Substitutions in a minibinder against ApaG

The target is Protein ApaG from Pseudomonadota.

Target sequence: MDSFTTKTYSEITHAIRVSATPFFIDEESSHEQSQYLWAYQIRIENLSPHEVQLKRRHWEILDAYGHKQLIDGDGIIGQQPTIKPGDAIEYTSSAPLPTPSGVMQGYYVMVSNTGEELEVTIPAFSLDSPYQARIIN

Starting binder sequence: ISEETKEIAKELAKEVLEKIKENYPDIELKKVFVIEDEDIPDDELEFIGVLKKGKKTYVFYARAKYNPDKGKYDWEAIFSELPPN

The predicted pose of the binder on its target:
Amino acid sequence: MDSFTTKTYSEITHAIRVSATPFFIDEESSHEQSQYLWAYQIRIENLSPHEVQLKRRHWEILDAYGHKQLIDGDGIIGQQPTIKPGDAIEYTSSAPLPTPSGVMQGYYVMVSNTGEELEVTIPAFSLDSPYQARIIN
Amino acid sequence: ISEETKEIAKELAKEVLEKIKENYPDIELKKVFVIEDEDIPDDELEFIGVLKKGKKTYVFYARAKYNPDKGKYDWEAIFSELPPN
Repeated sequence: MDSFTTKTYSEITHAIRVSATPFFIDEESSHEQSQYLWAYQIRIENLSPHEVQLKRRHWEILDAYGHKQLIDGDGIIGQQPTIKPGDAIEYTSSAPLPTPSGVMQGYYVMVSNTGEELEVTIPAFSLDSPYQARIIN
Repeated sequence: ISEETKEIAKELAKEVLEKIKENYPDIELKKVFVIEDEDIPDDELEFIGVLKKGKKTYVFYARAKYNPDKGKYDWEAIFSELPPN
């Protein structure tokens, strides 16, 4: 079995930490057919003194052709979870692209128990694969 | 990430695999990703495994912390099927 590395991208907005860890799923990809799949794990940690509820998500996914896909929807994985102060949630999802590399970024819309609506940033992260072009020098 | 850290992660991933095999005896571990994050303490590791059983792909996410009293790492992991496209 081979070992690889990935990294976790993280950003704090309104005392909410969002972390994203992408990893390439070669087993579900076909370079021959220009079909590339990543999974990404999201961790959302509430560092604030207020309970928050995740209401909506917005994603921007950029492929290597420069094409952008926008995703705007309710919740995550069919849920609008509430996160208490000091708690975190985690979920995994996937992103197919027609190119061997890309970038994802976005934000969540959350509502605190004070009624305040918050835009919580999802850090931009690279989708990298063994098939992507590399710049030499 | 050092080659030593990658080797530790591969060894721990085999332990996670053996636990998973209790309910999935024919599952195969295909890849291990070691997570690079400056916030991970020196005595800890985080890693991801990609597994196959037939045509289905599964993942685990694991965290491990060195236990000096035991002379080995303690770990915990979350295992799930990769969502279909």

All structures and effects on binding are computed predictions, not measurements.

Round 1. Computed for binder Lys31 to Trp: weaker binding to the target. In the binder's first strand, Lys31 rests against target Phe4 and forms a salt bridge with target Asp26. Trp touches both and adds a hydrogen bond to target Glu27, but this apparently does not make up for the lost charge pair. The starting design remains the parent sequence.

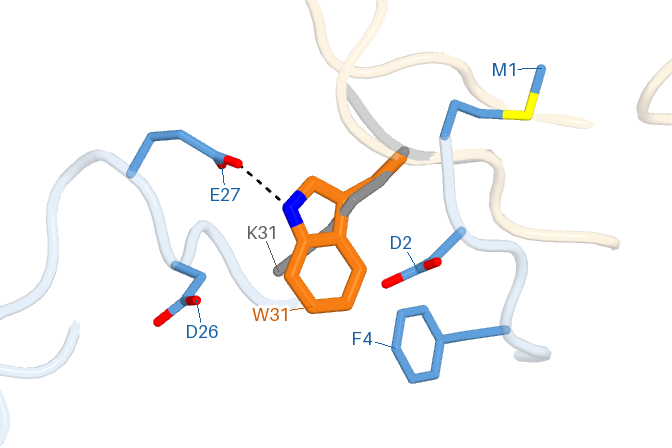
Binder Lys31 to Trp near target Phe4, Asp26 and Glu27, with the old side chain gray, the new one orange and target residues blue. Here and below, any dashes link polar atoms that lie close in one sampled model; the description keeps to bonds found in a majority of the models.

Round 2. After Asp37 to Ser, the binder is predicted to bind much as before. Asp37 sits in a loop against target Thr8, whereas Ser makes no lasting contact, which suggests that this contact contributes little. Asp37 stays.

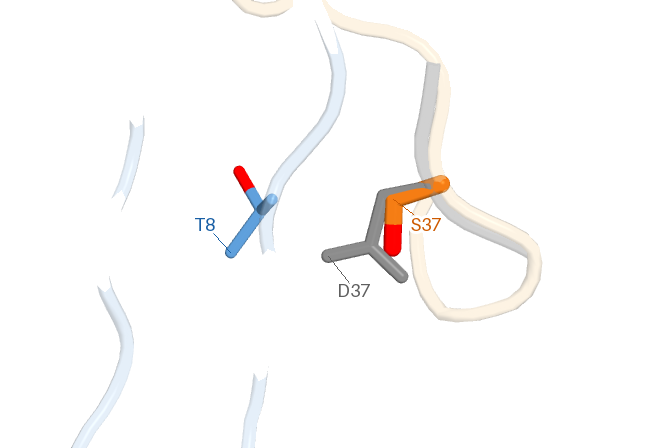
Binder Asp37 to Ser beside target Thr8.

Round 3. Leu29 to Arg seems, in the prediction, to hurt binding greatly. Leu29 in the first strand lies against target Met1. Arg gives up that contact, and binder Val32 also loses its contact with Met1 and its backbone hydrogen bond to target Asp2. A charged side chain probably disrupts the nonpolar patch holding the target's N-terminus. Leu29 stays.

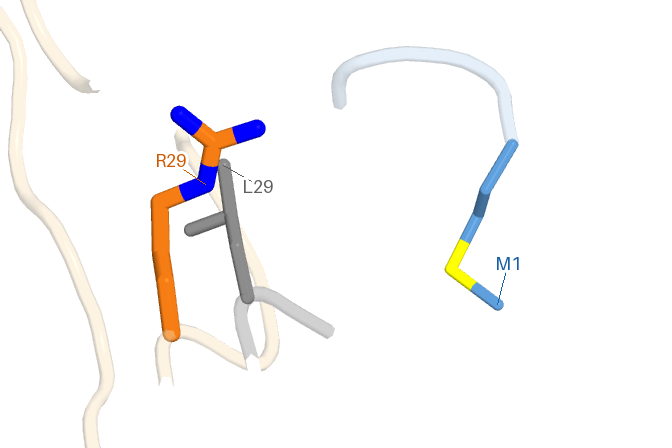
Binder Leu29 to Arg beside target Met1.

Round 4. Our model suggests that Val32 to Ala hinders recognition of the target. Ala preserves the first strand's backbone hydrogen bonds to target Asp2 and Phe4 but no longer reaches Met1. Nonpolar contact with that methionine again appears to matter, and Val32 is retained.

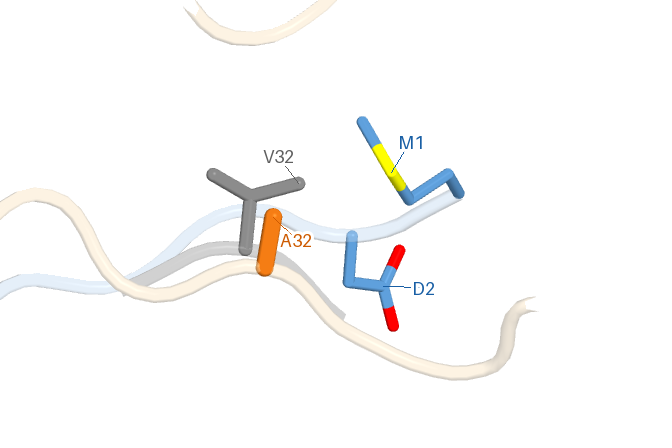
Binder Val32 to Ala near target Met1 and Asp2.

Round 5. Computed for Lys31 to Gln together with Pro83 to Lys: tighter binding. Gln31 still touches target Phe4 and Asp26, trading the salt bridge for hydrogen bonds to the backbone of target Phe24 and Asp26. In the binder's C-terminal loop, Pro83 only grazes target Thr92 and Ser94, while the Lys83 backbone hydrogen-bonds to target Ser93 and Ser94, perhaps helped by the amide hydrogen that proline lacks. Binder Val59 also gains contact with target Thr92, and binder Leu82 with target Ala39 and Ser94. Neither substitution can be credited alone, and both enter the parent sequence.

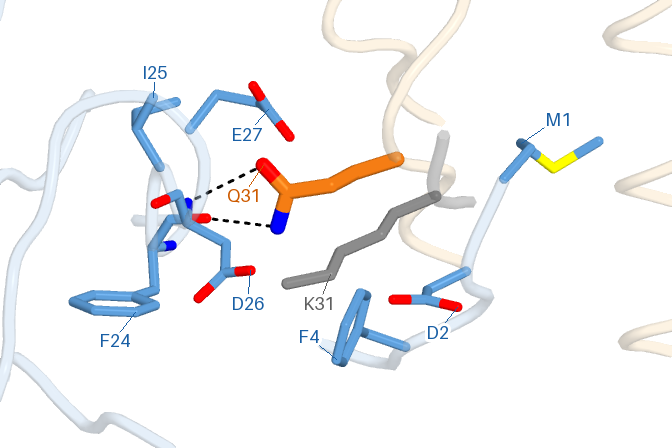
Binder Lys31 to Gln near target Phe4, Phe24 and Asp26.

Round 6. After Leu82 to Pro, the binder is expected to bind tighter. Leu82 in the C-terminal loop touches target Ile25, Ala39, Ser93 and Ser94, while Pro touches only Thr92. Binder Lys83 gains a backbone pairing with target Thr92 and contact with Ile77, giving up a hydrogen bond to Ser94. Binder Thr57 takes over from Val50 against target Ile25. The rigid ring may set the loop in a shape suited to the target strand. Pro82 is carried forward.

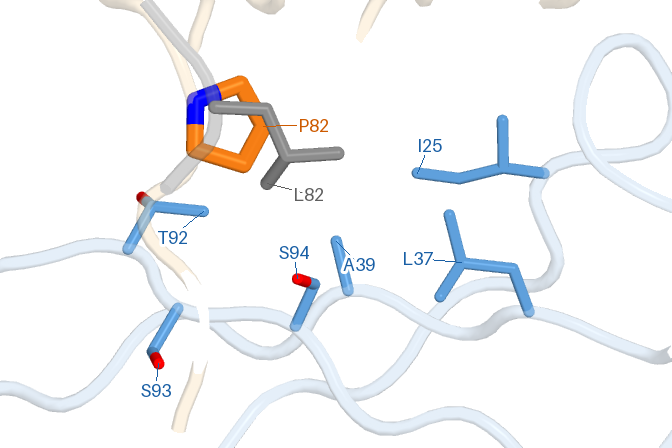
Binder Leu82 to Pro near target Ile25, Ala39, Thr92, Ser93 and Ser94.

Round 7. As modelled, Gln31 to Met seems to hurt binding. Met lies against target Phe4, Phe24, Ile25 and Asp26, but the glutamine's hydrogen bonds to the target backbone disappear, as does a backbone bond between binder Lys30 and target Asp2. Nonpolar contact appears to be a poor replacement for the amide, so Gln31 stays.

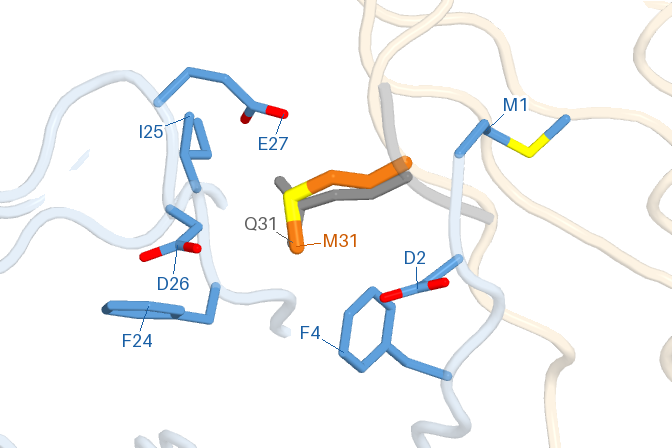
Binder Gln31 to Met near target Phe4, Phe24, Ile25 and Asp26.

Round 8. Our model suggests that Glu36 to Arg severely hinders recognition of the target. Glu36, at the end of the first strand, pairs through its backbone with target Thr6. With Arg, the binder cannot be placed reliably on the target. Repulsion from nearby target Lys7 is possible, but there are no dependable contacts to confirm it. The substitution is dropped.

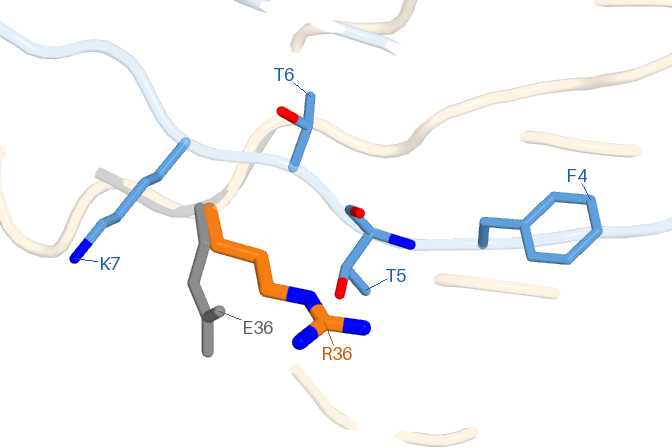
Binder Glu36 to Arg, overlaid on the earlier design's pose, near target Thr5, Thr6 and Lys7.

Round 9. Computed for Gln31 to Asn: much weaker binding. The position of the binder becomes uncertain, leaving no new contacts to interpret. Asn retains the amide but is one methylene shorter, so it may fall short of the backbone of target Phe24 and Asp26, which Gln reaches. The parent sequence keeps Gln31.

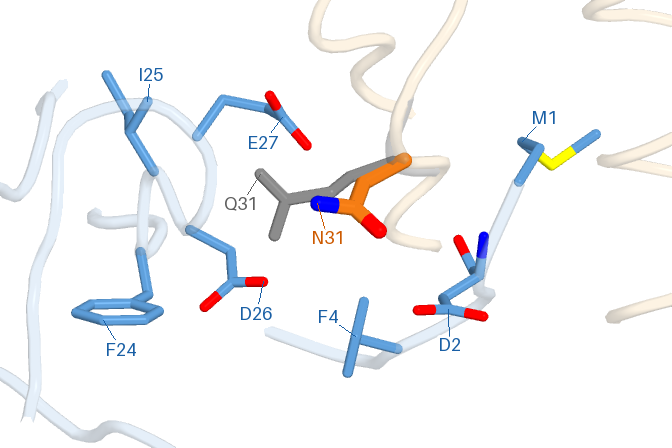
Binder Gln31 to Asn, overlaid on the earlier design's pose, near target Phe4, Phe24 and Asp26.

Round 10. After Val34 to Arg, the binder is predicted to bind about as before. This first-strand position keeps its backbone hydrogen bonds to target Phe4 and Thr6. Arg picks up contact with target Thr5 as binder Ile1 loses it. The position probably works mainly through its backbone, and Val34 stays.

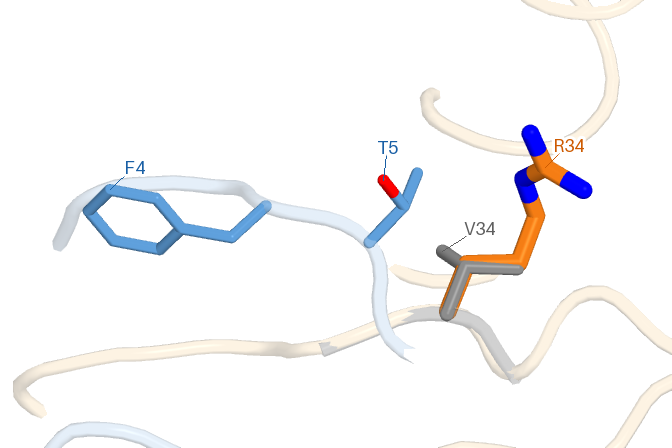
Binder Val34 to Arg near target Phe4 and Thr5.

Round 11. Pro82 to Val seems to hurt predicted binding. Val keeps the contact with target Thr92 and adds Ser93, but binder Thr57 loses its packing against target Ile25 and Glu28, and binder Lys14 leaves target Met1. Both Leu and Val fare worse than Pro, suggesting that loop shape matters more here than side-chain contact. Pro82 is retained.

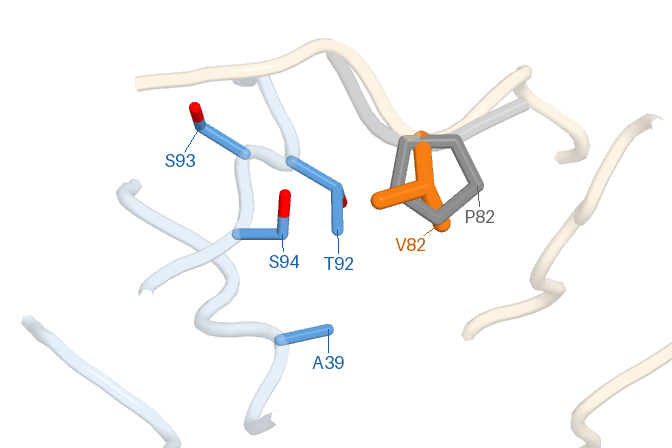
Binder Pro82 to Val near target Thr92 and Ser93.

Round 12. Our model suggests that Pro84 to Arg hinders recognition of the target. The backbone at this loop position still hydrogen-bonds to target Ser93, but binder Asn85 loses the hydrogen bond from its backbone to target Arg57. A looser tail, or added positive charge near Arg57, could be responsible. Pro84 stays.

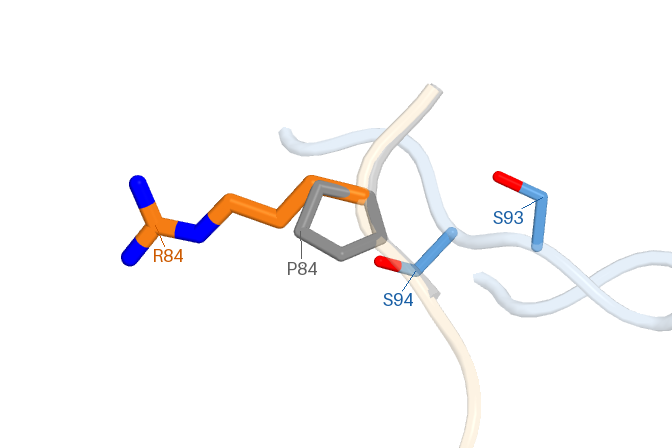
Binder Pro84 to Arg near target Ser93 and Ser94.

Round 13. Computed for Ile35 to Val: tighter binding. Either side chain reaches from the first strand to target Thr21. With Val, binder Glu36 gains a backbone pairing with target Thr8, binder Tyr61 meets Thr21, and binder Arg63 forms a salt bridge with target Glu90. Binder Lys14 loses contact with target Met1, and binder Lys30 its backbone bond to target Asp2. The smaller side chain may let this end of the sheet settle closer. Val35 enters the parent sequence.

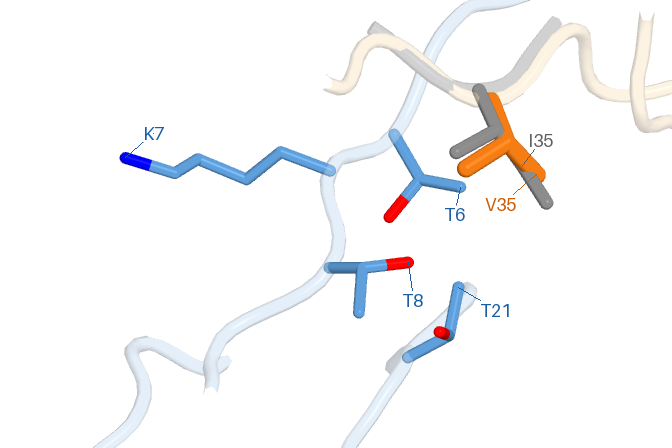
Binder Ile35 to Val near target Thr6, Thr8 and Thr21.

Round 14. After Asn23 to Glu, binding is expected to stay about the same. Neither residue at this position in the binder's helix makes a persistent target contact. Binder Ile1 loses touch with target Thr5, apparently at little cost. The parent sequence is unchanged.

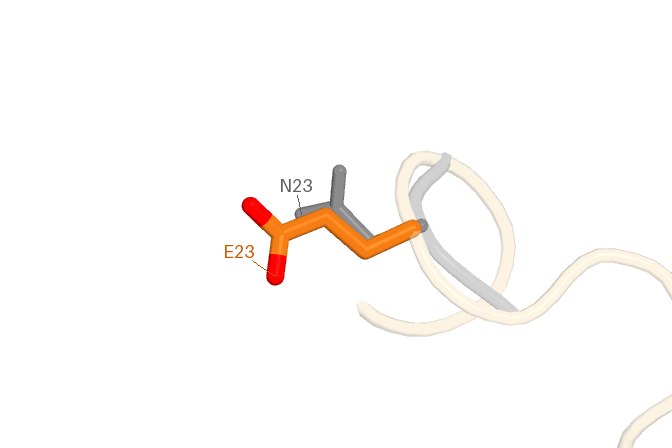
Binder Asn23 to Glu, with no target residue close enough to be drawn.

Round 15. In the prediction, Ser80 to Ile seems to hurt binding badly. Ser80 in the fourth strand only brushes target Thr92, whereas Ile sits against it. Binder Val59, Tyr61 and Ile78 lose their respective contacts with target Thr92, Thr21 and Glu90. New hydrogen bonds from binder Lys30 and Lys52 to the backbone of target Asp2 and Glu27 do not compensate, nor does Tyr61 meeting target Phe23. The added bulk may wedge the sheets out of alignment. Ser80 stays.

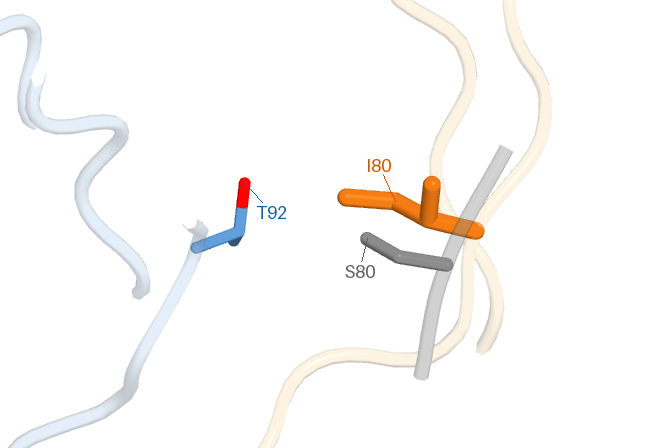
Binder Ser80 to Ile beside target Thr92.

Round 16. Our model suggests that Phe33 to Tyr has little effect on recognition of the target. This first-strand ring keeps its contacts with target Phe4, Phe23 and Phe24, adding Thr5, Thr6 and a hydrogen bond to the Phe24 backbone. Backbone bonds from binder Val32 to target Asp2 and from binder Glu36 to target Thr8 are lost, so gains and losses may cancel. Phe33 stays.

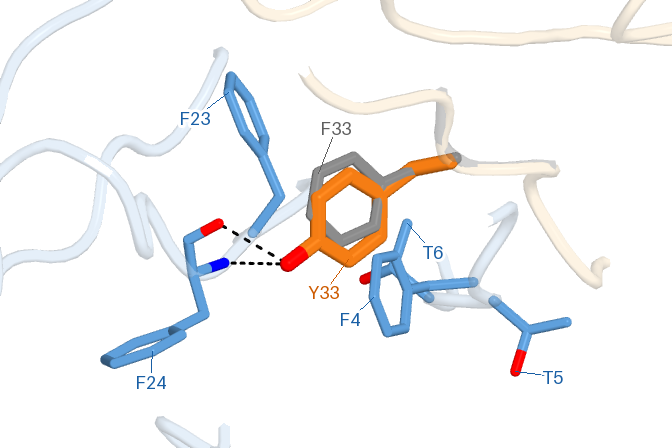
Binder Phe33 to Tyr near target Phe4, Thr5, Thr6, Phe23 and Phe24.

The best design combines Lys31 to Gln, Ile35 to Val, Leu82 to Pro and Pro83 to Lys. Its interface is modelled with confidence, and it is predicted to bind far better than the starting design.

Final binder sequence: ISEETKEIAKELAKEVLEKIKENYPDIELKQVFVVEDEDIPDDELEFIGVLKKGKKTYVFYARAKYNPDKGKYDWEAIFSEPKPN

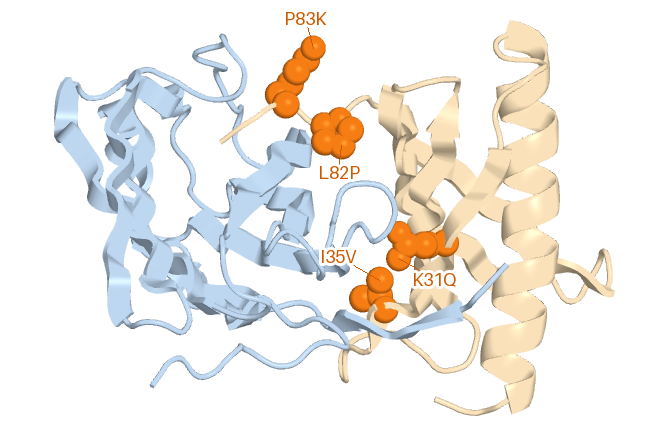
The final complex, with the target pale blue, the binder pale orange and side chains that differ from the start as orange spheres.

Against ApaG, the predictions favor a binder strand whose positions 32, 34 and 36 pair with the target backbone from Asp2 to Thr8. They favor nonpolar Leu29 and Val32 against target Met1, a glutamine at 31 whose amide reaches the backbone of target Phe24 and Asp26, and a compact valine at 35 against target Thr21. Either Phe or Tyr at 33 suits the target's cluster of phenylalanines. Along target Thr92 to Ser94, they favor a small side chain at binder position 80 and prolines at 82 and 84, flanking a residue such as Lys83 whose backbone can pair with the target.

The changes predicted to weaken binding, and so to avoid, are arginine at binder positions 29, 36 or 84, alanine at 32, a shorter amide or a hydrophobic side chain at 31, isoleucine's bulk at 80, and Leu or Val in place of Pro82. Extra contacts at one position are a poor guide, since they often come with losses elsewhere in the modelled interface.